Edits to a minibinder against CheW

The target was the purine-binding chemotaxis protein CheW from a Syntrophomonadaceae bacterium.

Target sequence: MDNIQVVAFRLGESTFAVDIMKVKEILKTQPVTKLPVSDLSLLGVIKVRGKIVPVVDSRAKLGIENTDMTDNSRLLLVEKAGTTVGMLVDEVTEVMTINQEQIEKAEDIGVSIENTGCIVGVAKIEDKLMTFLDTDLLL

Starting sequence of the 64-residue minibinder: RLEKYKERFEKKVDEFGGDEDKDSAINVLEFILNILEKSGASDEELEKVVEAFIPAFKELLKNQ

Structure prediction before any mutation:
């Protein structure tokens, strides 16, 4: 009853998760068409099955130092206000079921990540810290 | 502020694609413009983005 399913993913050396119901698809990366912008979090656009999808660097959104894309990089396609948006992540590690009682609110743990308003909470899962995000607030 | 850029895009692509494609593209443009506005982008930067987005949209229609 208190369980939720999440997609766990890595940004840098940290593990994050989002509600699986917010994730439409997980894709391998493809070349991004850059736009003339100064914002570091907006990488540009891609074409997915005939539609333009903006690509956002999740690391930049959270103030995490970013590196180049690798073969492990993935795009999480999520919905934001009727628009499909691609979240670039360093790796998708697993889909798992989490008991909500294991989640402690973010304000109780002193997280120093930027844009902390999008953090729902954290949990310690198998000796790993996992930070839960709200994609509507992140994006 | 952002409405004028959305209207500019809409006028430039009015004769291309169906209403659904144009509405979808406007939503994407709005998402992009909102990120840039929060980052403090100038009106010049917003205009450049709209100008780059127009050909991207037209290219999408060619490959449907």

Every structure and every effect on binding described here came from computation, and none from an experiment.

Candidate 1. With glycine in place of the binder's Ser39, the complex was predicted to form about as readily as before. Serine, on helix 2, had rested against the target's Asp39 and hydrogen-bonded to it, whereas glycine made no lasting contact. That bond seemed dispensable, and the starting design remained the parent sequence.

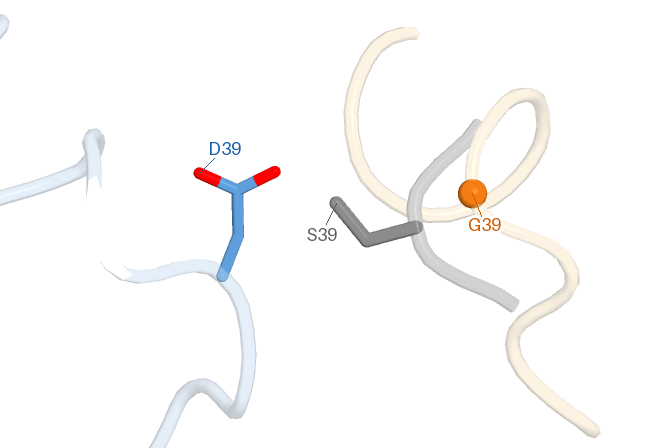
Glycine in place of Ser39 near target Asp39, with the old residue gray, the new one orange and the target blue. Each close-up shows one of several predicted models, with close polar atoms joined by dashes; only those that persist from model to model count as bonds in the text.

Candidate 2. The predicted outcome of alanine in place of the binder's Leu60 was no real change in binding. From helix 3, leucine had lain across the target's Lys47, Gly50, Lys51 and Ile52, while alanine only grazed Lys47 and Ile52. Leucine's bulk apparently added little beside these lysines. The parent sequence stood.

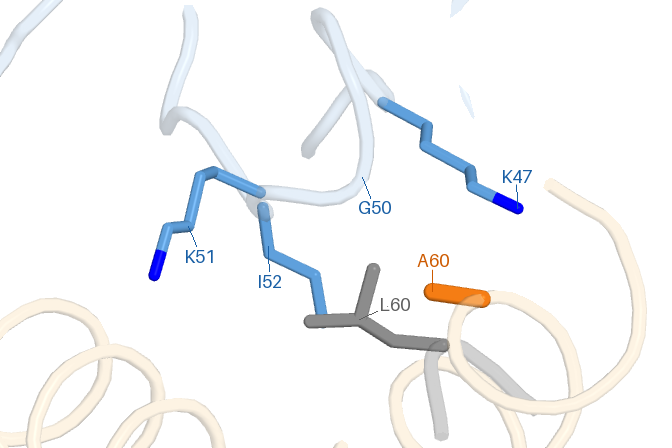
Alanine in place of Leu60, with target Lys47, Gly50, Lys51 and Ile52.

Candidate 3. Once the binder had arginine in place of Phe31, it was predicted to bind far more loosely. This helix 2 ring had nestled against the target's Pro54, Val56, Lys80 and Val85; with arginine, no reliable arrangement of the complex emerged. A charge probably suited that largely nonpolar patch poorly, and the edit was dropped.

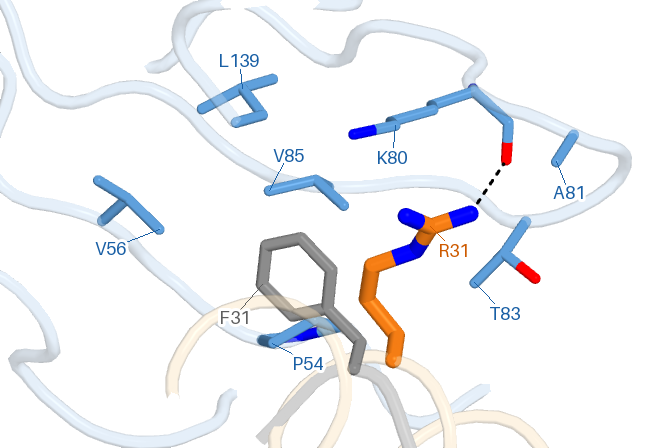
Arginine in place of Phe31, with target Pro54, Val56, Lys80 and Val85.

Candidate 4. With aspartate in place of the binder's Val49, the complex was expected to form about as readily. This helix 3 position traded the target's Pro36 for Val37. The binder's Phe53 also shifted from target Ile52 to Val37, and its Phe57 reached target Leu35 and Val45. The rearrangement may have accommodated the charge, but the parent sequence kept valine.

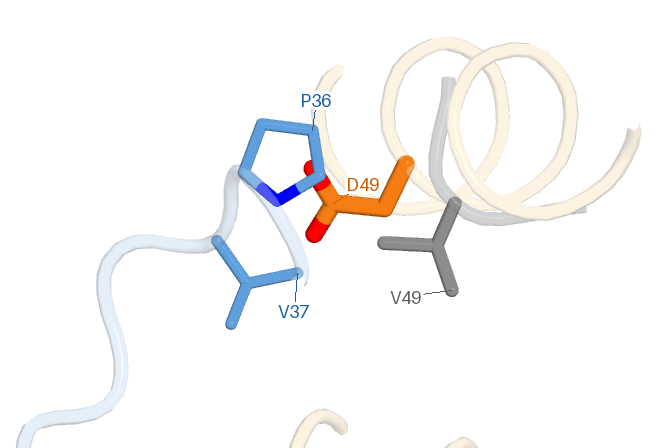
Aspartate in place of Val49, beside target Pro36 and Val37.

Candidate 5. Tryptophan in place of the binder's Phe31 brought no real change in predicted binding. The larger ring kept the target's Pro54, Val56 and Val85 and exchanged Lys80 for Thr83. Polar links appeared elsewhere, including a salt bridge from binder Asp21 to target Lys47, while binder Phe53 left target Ile52. The patch seemed to accept either aromatic ring, and phenylalanine stayed.

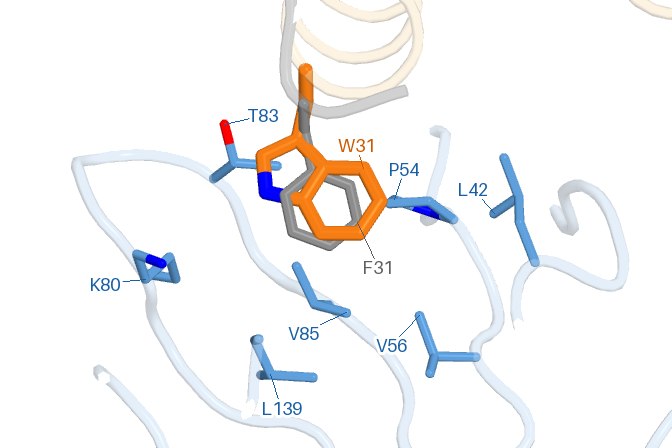
Tryptophan in place of Phe31, with target Pro54, Val56, Lys80, Thr83 and Val85.

Candidate 6. Once the binder had asparagine in place of Leu60, it was predicted to bind more tightly. Of leucine's target partners, asparagine kept only Lys47. Elsewhere, binder Asp21 formed a salt bridge with target Lys51, binder Ile32 reached target Pro54, and binder Asn63 gained a backbone hydrogen bond to target Lys47. A compact polar residue may have let the helices settle more favorably. This candidate became the parent sequence.

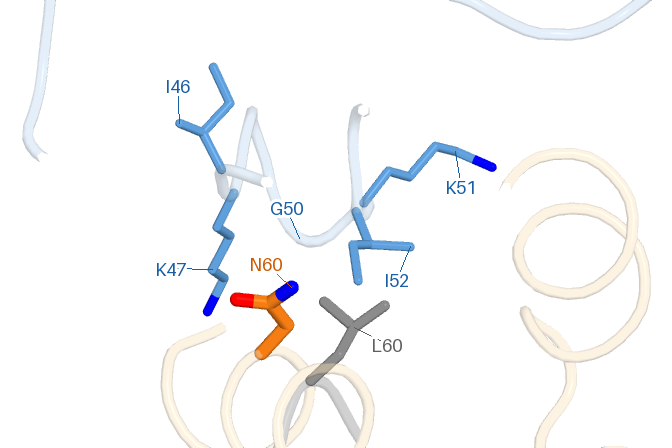
Asparagine in place of Leu60, with target Lys47, Gly50, Lys51 and Ile52.

Candidate 7. With lysine in place of the binder's Phe53, the complex was predicted to form far less readily. In the parent sequence, this helix 3 ring sat against the target's Val45 and Ile52. The lysine version could not be placed with confidence, plausibly because a charged amine was a poor partner for those hydrocarbon side chains. Phenylalanine was retained.

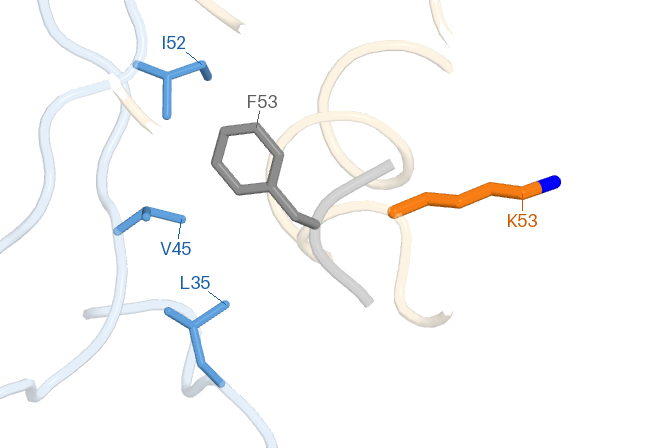
Lysine in place of Phe53, with target Leu35, Val45 and Ile52.

Candidate 8. The computed outcome of threonine in place of the binder's Glu45 was a large loss of binding. Glutamate, on helix 3, had only brushed the target's Pro36 and Ser38, yet its replacement left no dependable model of the complex. The contacts did not explain this, although threonine's lower preference for helices might have contributed. The edit was discarded.

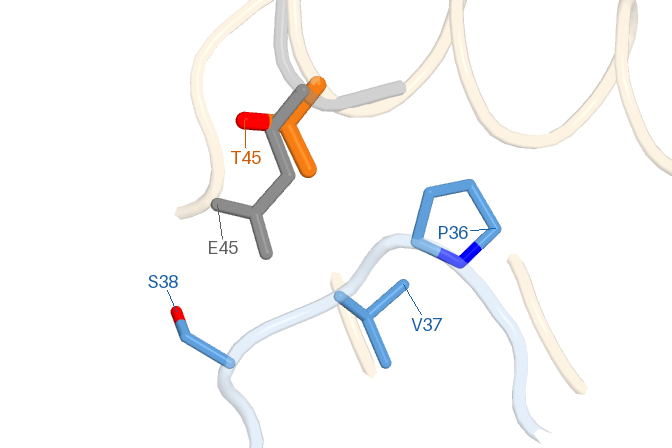
Threonine in place of Glu45, near target Pro36, Val37 and Ser38.

Candidate 9. Once the binder had glutamate in place of Val28, its modelled hold on the target was far looser. Valine, on helix 2, had fitted against the target's Ile52 and Pro54; with glutamate, the binder's position became uncertain. Stripping water from a carboxylate against such nonpolar partners was probably costly. The parent sequence was unchanged.

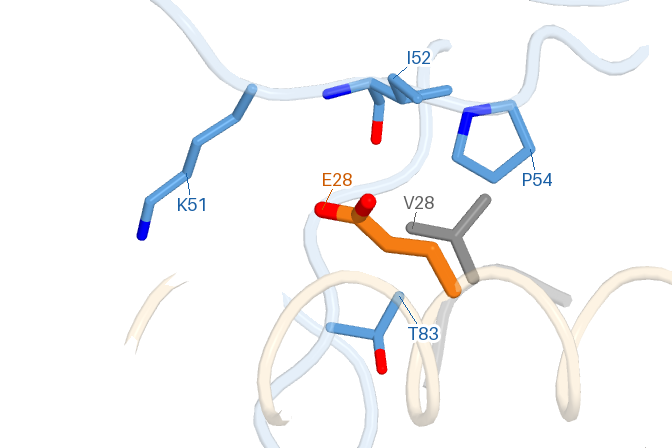
Glutamate in place of Val28, beside target Ile52 and Pro54.

Candidate 10. With tryptophan in place of the binder's Phe57, the complex was expected to form about as readily. Either ring reached the target's Ile52 from helix 3, though binder Asn63 now lost its hydrogen bond and packing with target Lys47. There seemed to be room for a larger ring but no net benefit, so phenylalanine stayed.

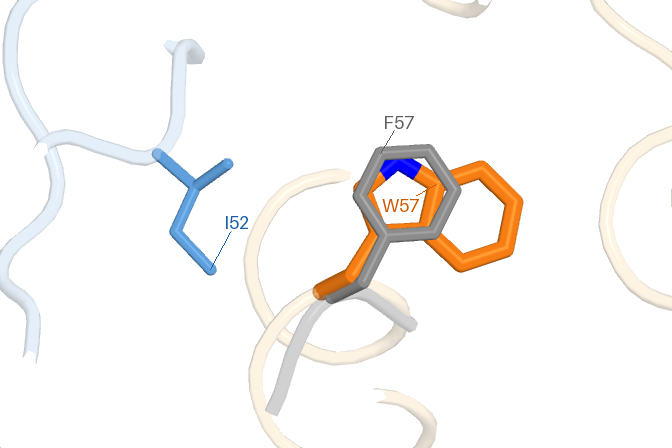
Tryptophan in place of Phe57, beside target Ile52.

Candidate 11. Aspartate in place of the binder's Ala52 brought a large loss of predicted binding. This helix 3 position still touched the target's Pro36, and new contacts arose elsewhere with target Leu35 and Thr33. However, the binder lost its Asp21 salt bridge, its Ile32 left target Pro54, and its Val49 left target Pro36. A charge beside proline's nonpolar ring may have displaced the helices. The edit was dropped.

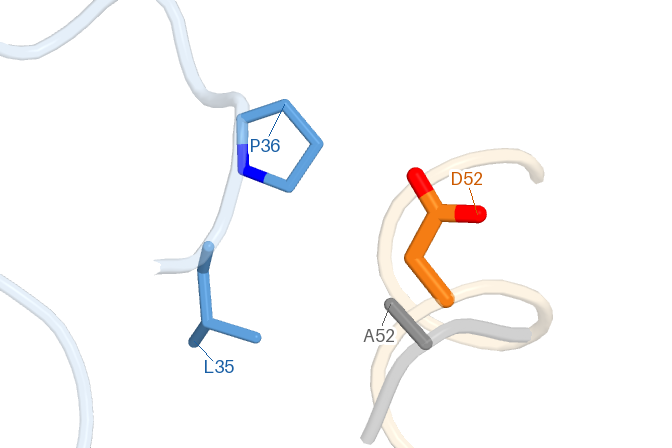
Aspartate in place of Ala52, with target Leu35 and Pro36.

Candidate 12. Once the binder had leucine in place of Ser39, it was predicted to bind far more loosely. Serine had hydrogen-bonded to the target's Asp39, whereas leucine yielded no trustworthy placement. Since glycine had given up that bond harmlessly, the likelier problem was greasy bulk next to the target's carboxylate. Serine remained.

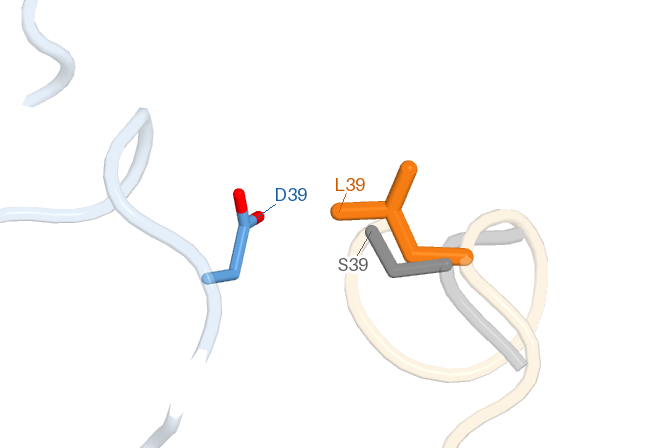
Leucine in place of Ser39, near target Asp39.

Candidate 13. With tyrosine in place of the binder's Leu36, the complex was predicted to form less readily. Leucine, on helix 2, had touched the target's Val37. Tyrosine added target Leu35, Asp39 and Leu42, plus a hydrogen bond to Val37's backbone. But binder Val49 moved from target Pro36 to Val37, and binder Asn63 lost its bond to target Lys47. Fitting the ring perhaps cost more than its contacts repaid, and leucine stayed.

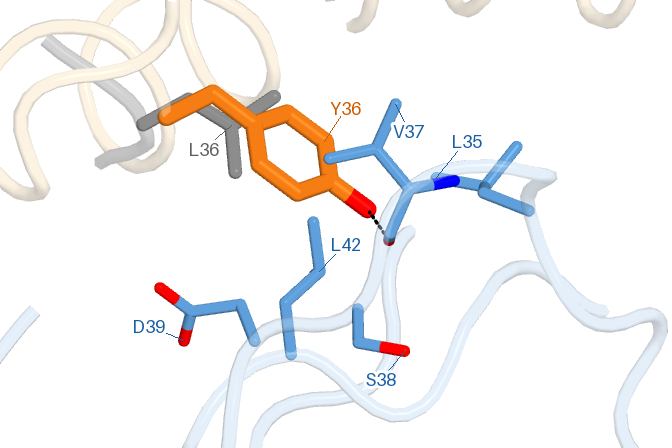
Tyrosine in place of Leu36, with target Leu35, Val37, Asp39 and Leu42.

Candidate 14. The predicted outcome of valine in place of the binder's Ile32 was a loss of binding. The shorter helix 2 side chain kept the target's Leu35 and Leu42 but missed Pro54, and other binder residues lost touch with target Asp39, Pro36 and Ile52. Isoleucine's extra carbon seemed to help seat the binder, and the parent sequence kept it.

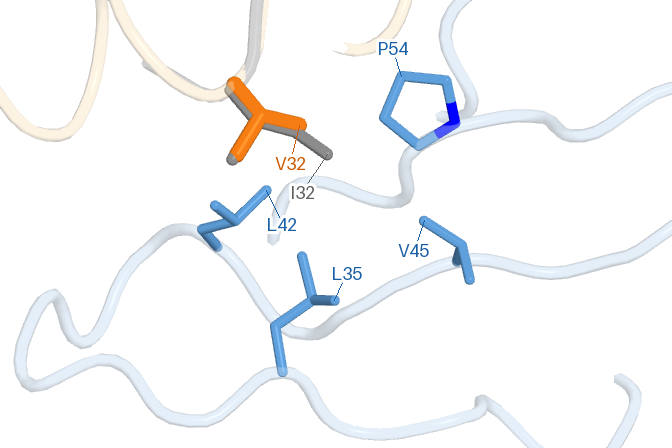
Valine in place of Ile32, with target Leu35, Leu42 and Pro54.

Candidate 15. Once the binder had tyrosine in place of Asn60, it was expected to bind far more loosely. Tyrosine kept the target's Lys47, added Gly50 and Ile52, and hydrogen-bonded to Gly50's backbone. Meanwhile the binder's Ile32, Val49 and Asn63 lost their packing against target Pro54, Pro36 and Lys47, respectively. The long ring may have levered the binder out of position. The edit was set aside.

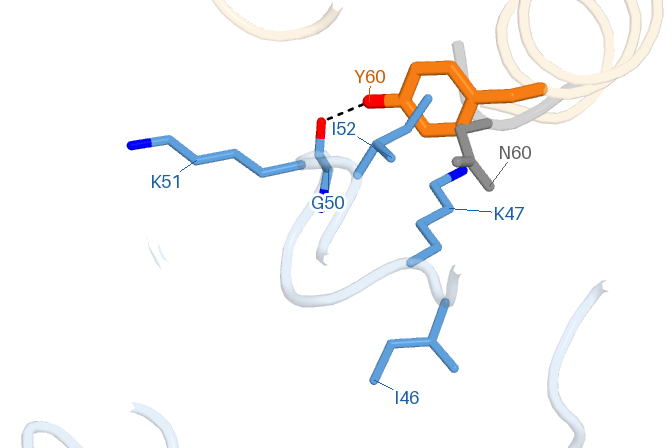
Tyrosine in place of Asn60, with target Lys47, Gly50 and Ile52.

Candidate 16. With histidine in place of the binder's Asn60, the complex was predicted to form about as readily. Histidine extended beyond the target's Lys47 to Gly50 and Lys51, making hydrogen bonds with Lys47 and Gly50, while binder Ile32 lost target Pro54. Being smaller and more polar than tyrosine may have made it acceptable, but the parent sequence kept asparagine.

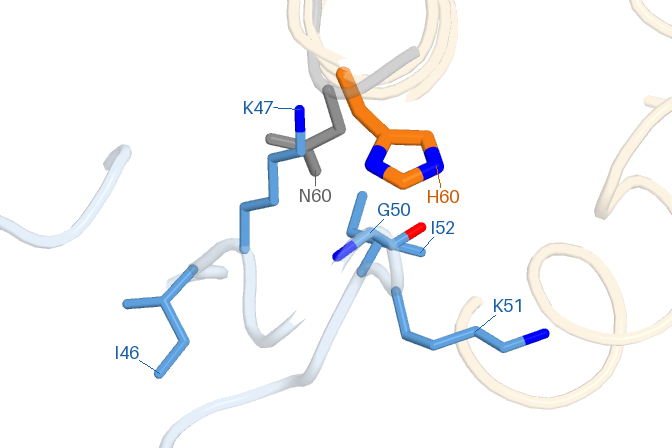
Histidine in place of Asn60, with target Lys47, Gly50 and Lys51.

Candidate 17. Isoleucine in place of the binder's Ala56 brought a large gain in predicted binding. From helix 3, alanine had scarcely reached the target's Thr33, Val45 and Ile52, whereas isoleucine settled against Thr33 and Val45. Binder Asn27 gained a backbone hydrogen bond to target Thr83, although some packing elsewhere was lost. The branched side chain plausibly occupied an underfilled space. This candidate, which retained Asn60, became the parent sequence.

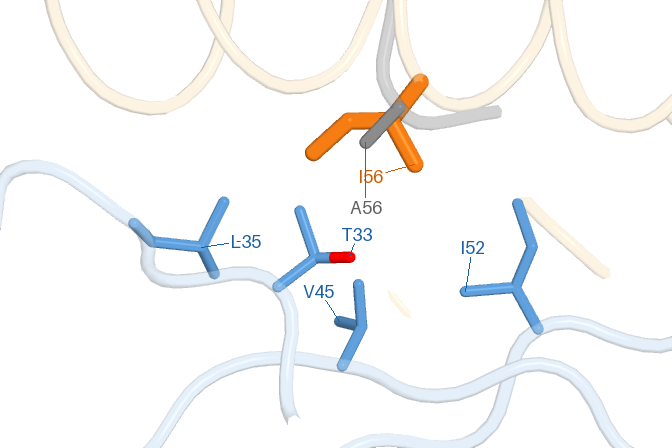
Isoleucine in place of Ala56, with target Thr33, Val45 and Ile52.

Candidate 18. Once the binder had methionine in place of Asn60, it was predicted to bind more loosely. In the new parent sequence, asparagine touched the target's Lys47 and Ile52 and hydrogen-bonded to Gly50's backbone. Methionine added target Lys51 and a backbone hydrogen bond to Lys47, but lost the Gly50 bond. Like leucine, it seemed less suitable here than a compact polar residue, and asparagine stayed.

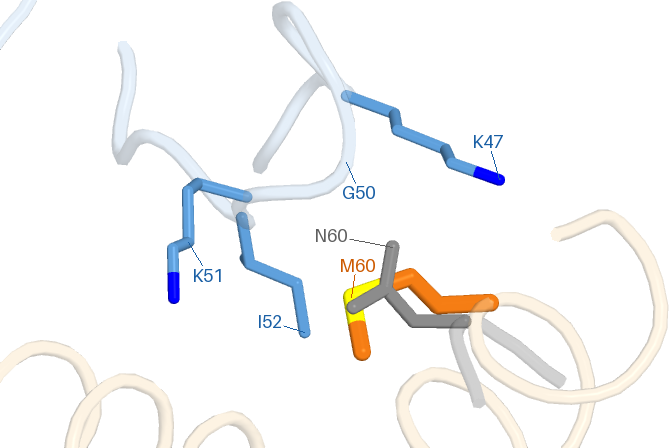
Methionine in place of Asn60, with target Lys47, Gly50, Lys51 and Ile52.

Candidate 19. With valine in place of the binder's Ile56, the complex was expected to form about as readily. Valine only skimmed the target's Thr33, Val45 and Ile52; binder Ile35 regained target Asp39, and binder Ile32 lost target Leu35. Valine thus resembled alanine in its contacts but isoleucine in its outcome, so direct packing alone did not explain the earlier gain. Isoleucine was retained.

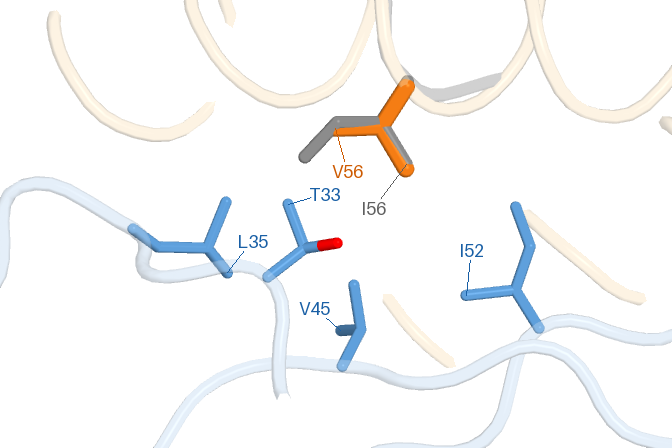
Valine in place of Ile56, with target Thr33, Val45 and Ile52.

The best design overall was candidate 17, with isoleucine in place of Ala56 and asparagine in place of Leu60. Its predicted binding was far better than that of the starting design.

Final sequence: RLEKYKERFEKKVDEFGGDEDKDSAINVLEFILNILEKSGASDEELEKVVEAFIPIFKENLKNQ

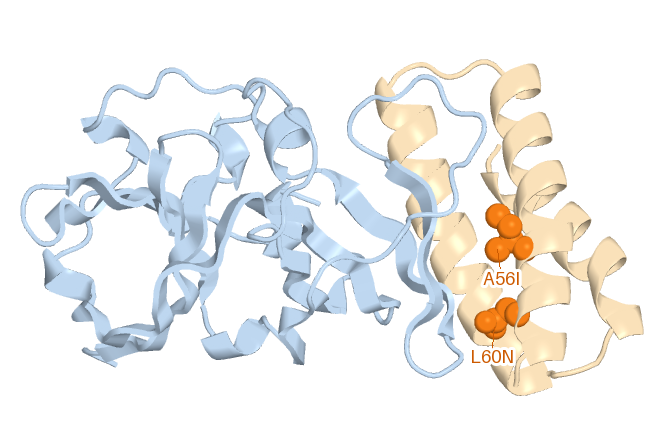
The whole final complex, with the target pale blue, the binder pale orange and the binder's Ile56 and Asn60 side chains as orange spheres.

The predictions favored a nonpolar face across the binder's helices 2 and 3. On helix 2, that meant valine at 28 against target Ile52 and Pro54, an aromatic ring at 31 against target Pro54, Val56 and Val85, isoleucine at 32 against target Leu35 and Leu42, and leucine at 36 against target Val37. On helix 3, it meant alanine at 52 beside target Pro36, aromatic rings at 53 and 57 on target Ile52, and isoleucine or valine at 56 near target Thr33 and Val45.

Around that face, the predictions favored a small residue at binder position 39, glutamate over threonine at 45, and asparagine or histidine at 60, facing target Lys47 and Gly50. They went against the charges tried at binder positions 28, 31, 52 and 53, although aspartate was tolerated at 49. They also disfavored shortening the side chain at 32, adding bulk at 36 or 39, and placing tyrosine or methionine at 60, even where the larger residue touched more of the target.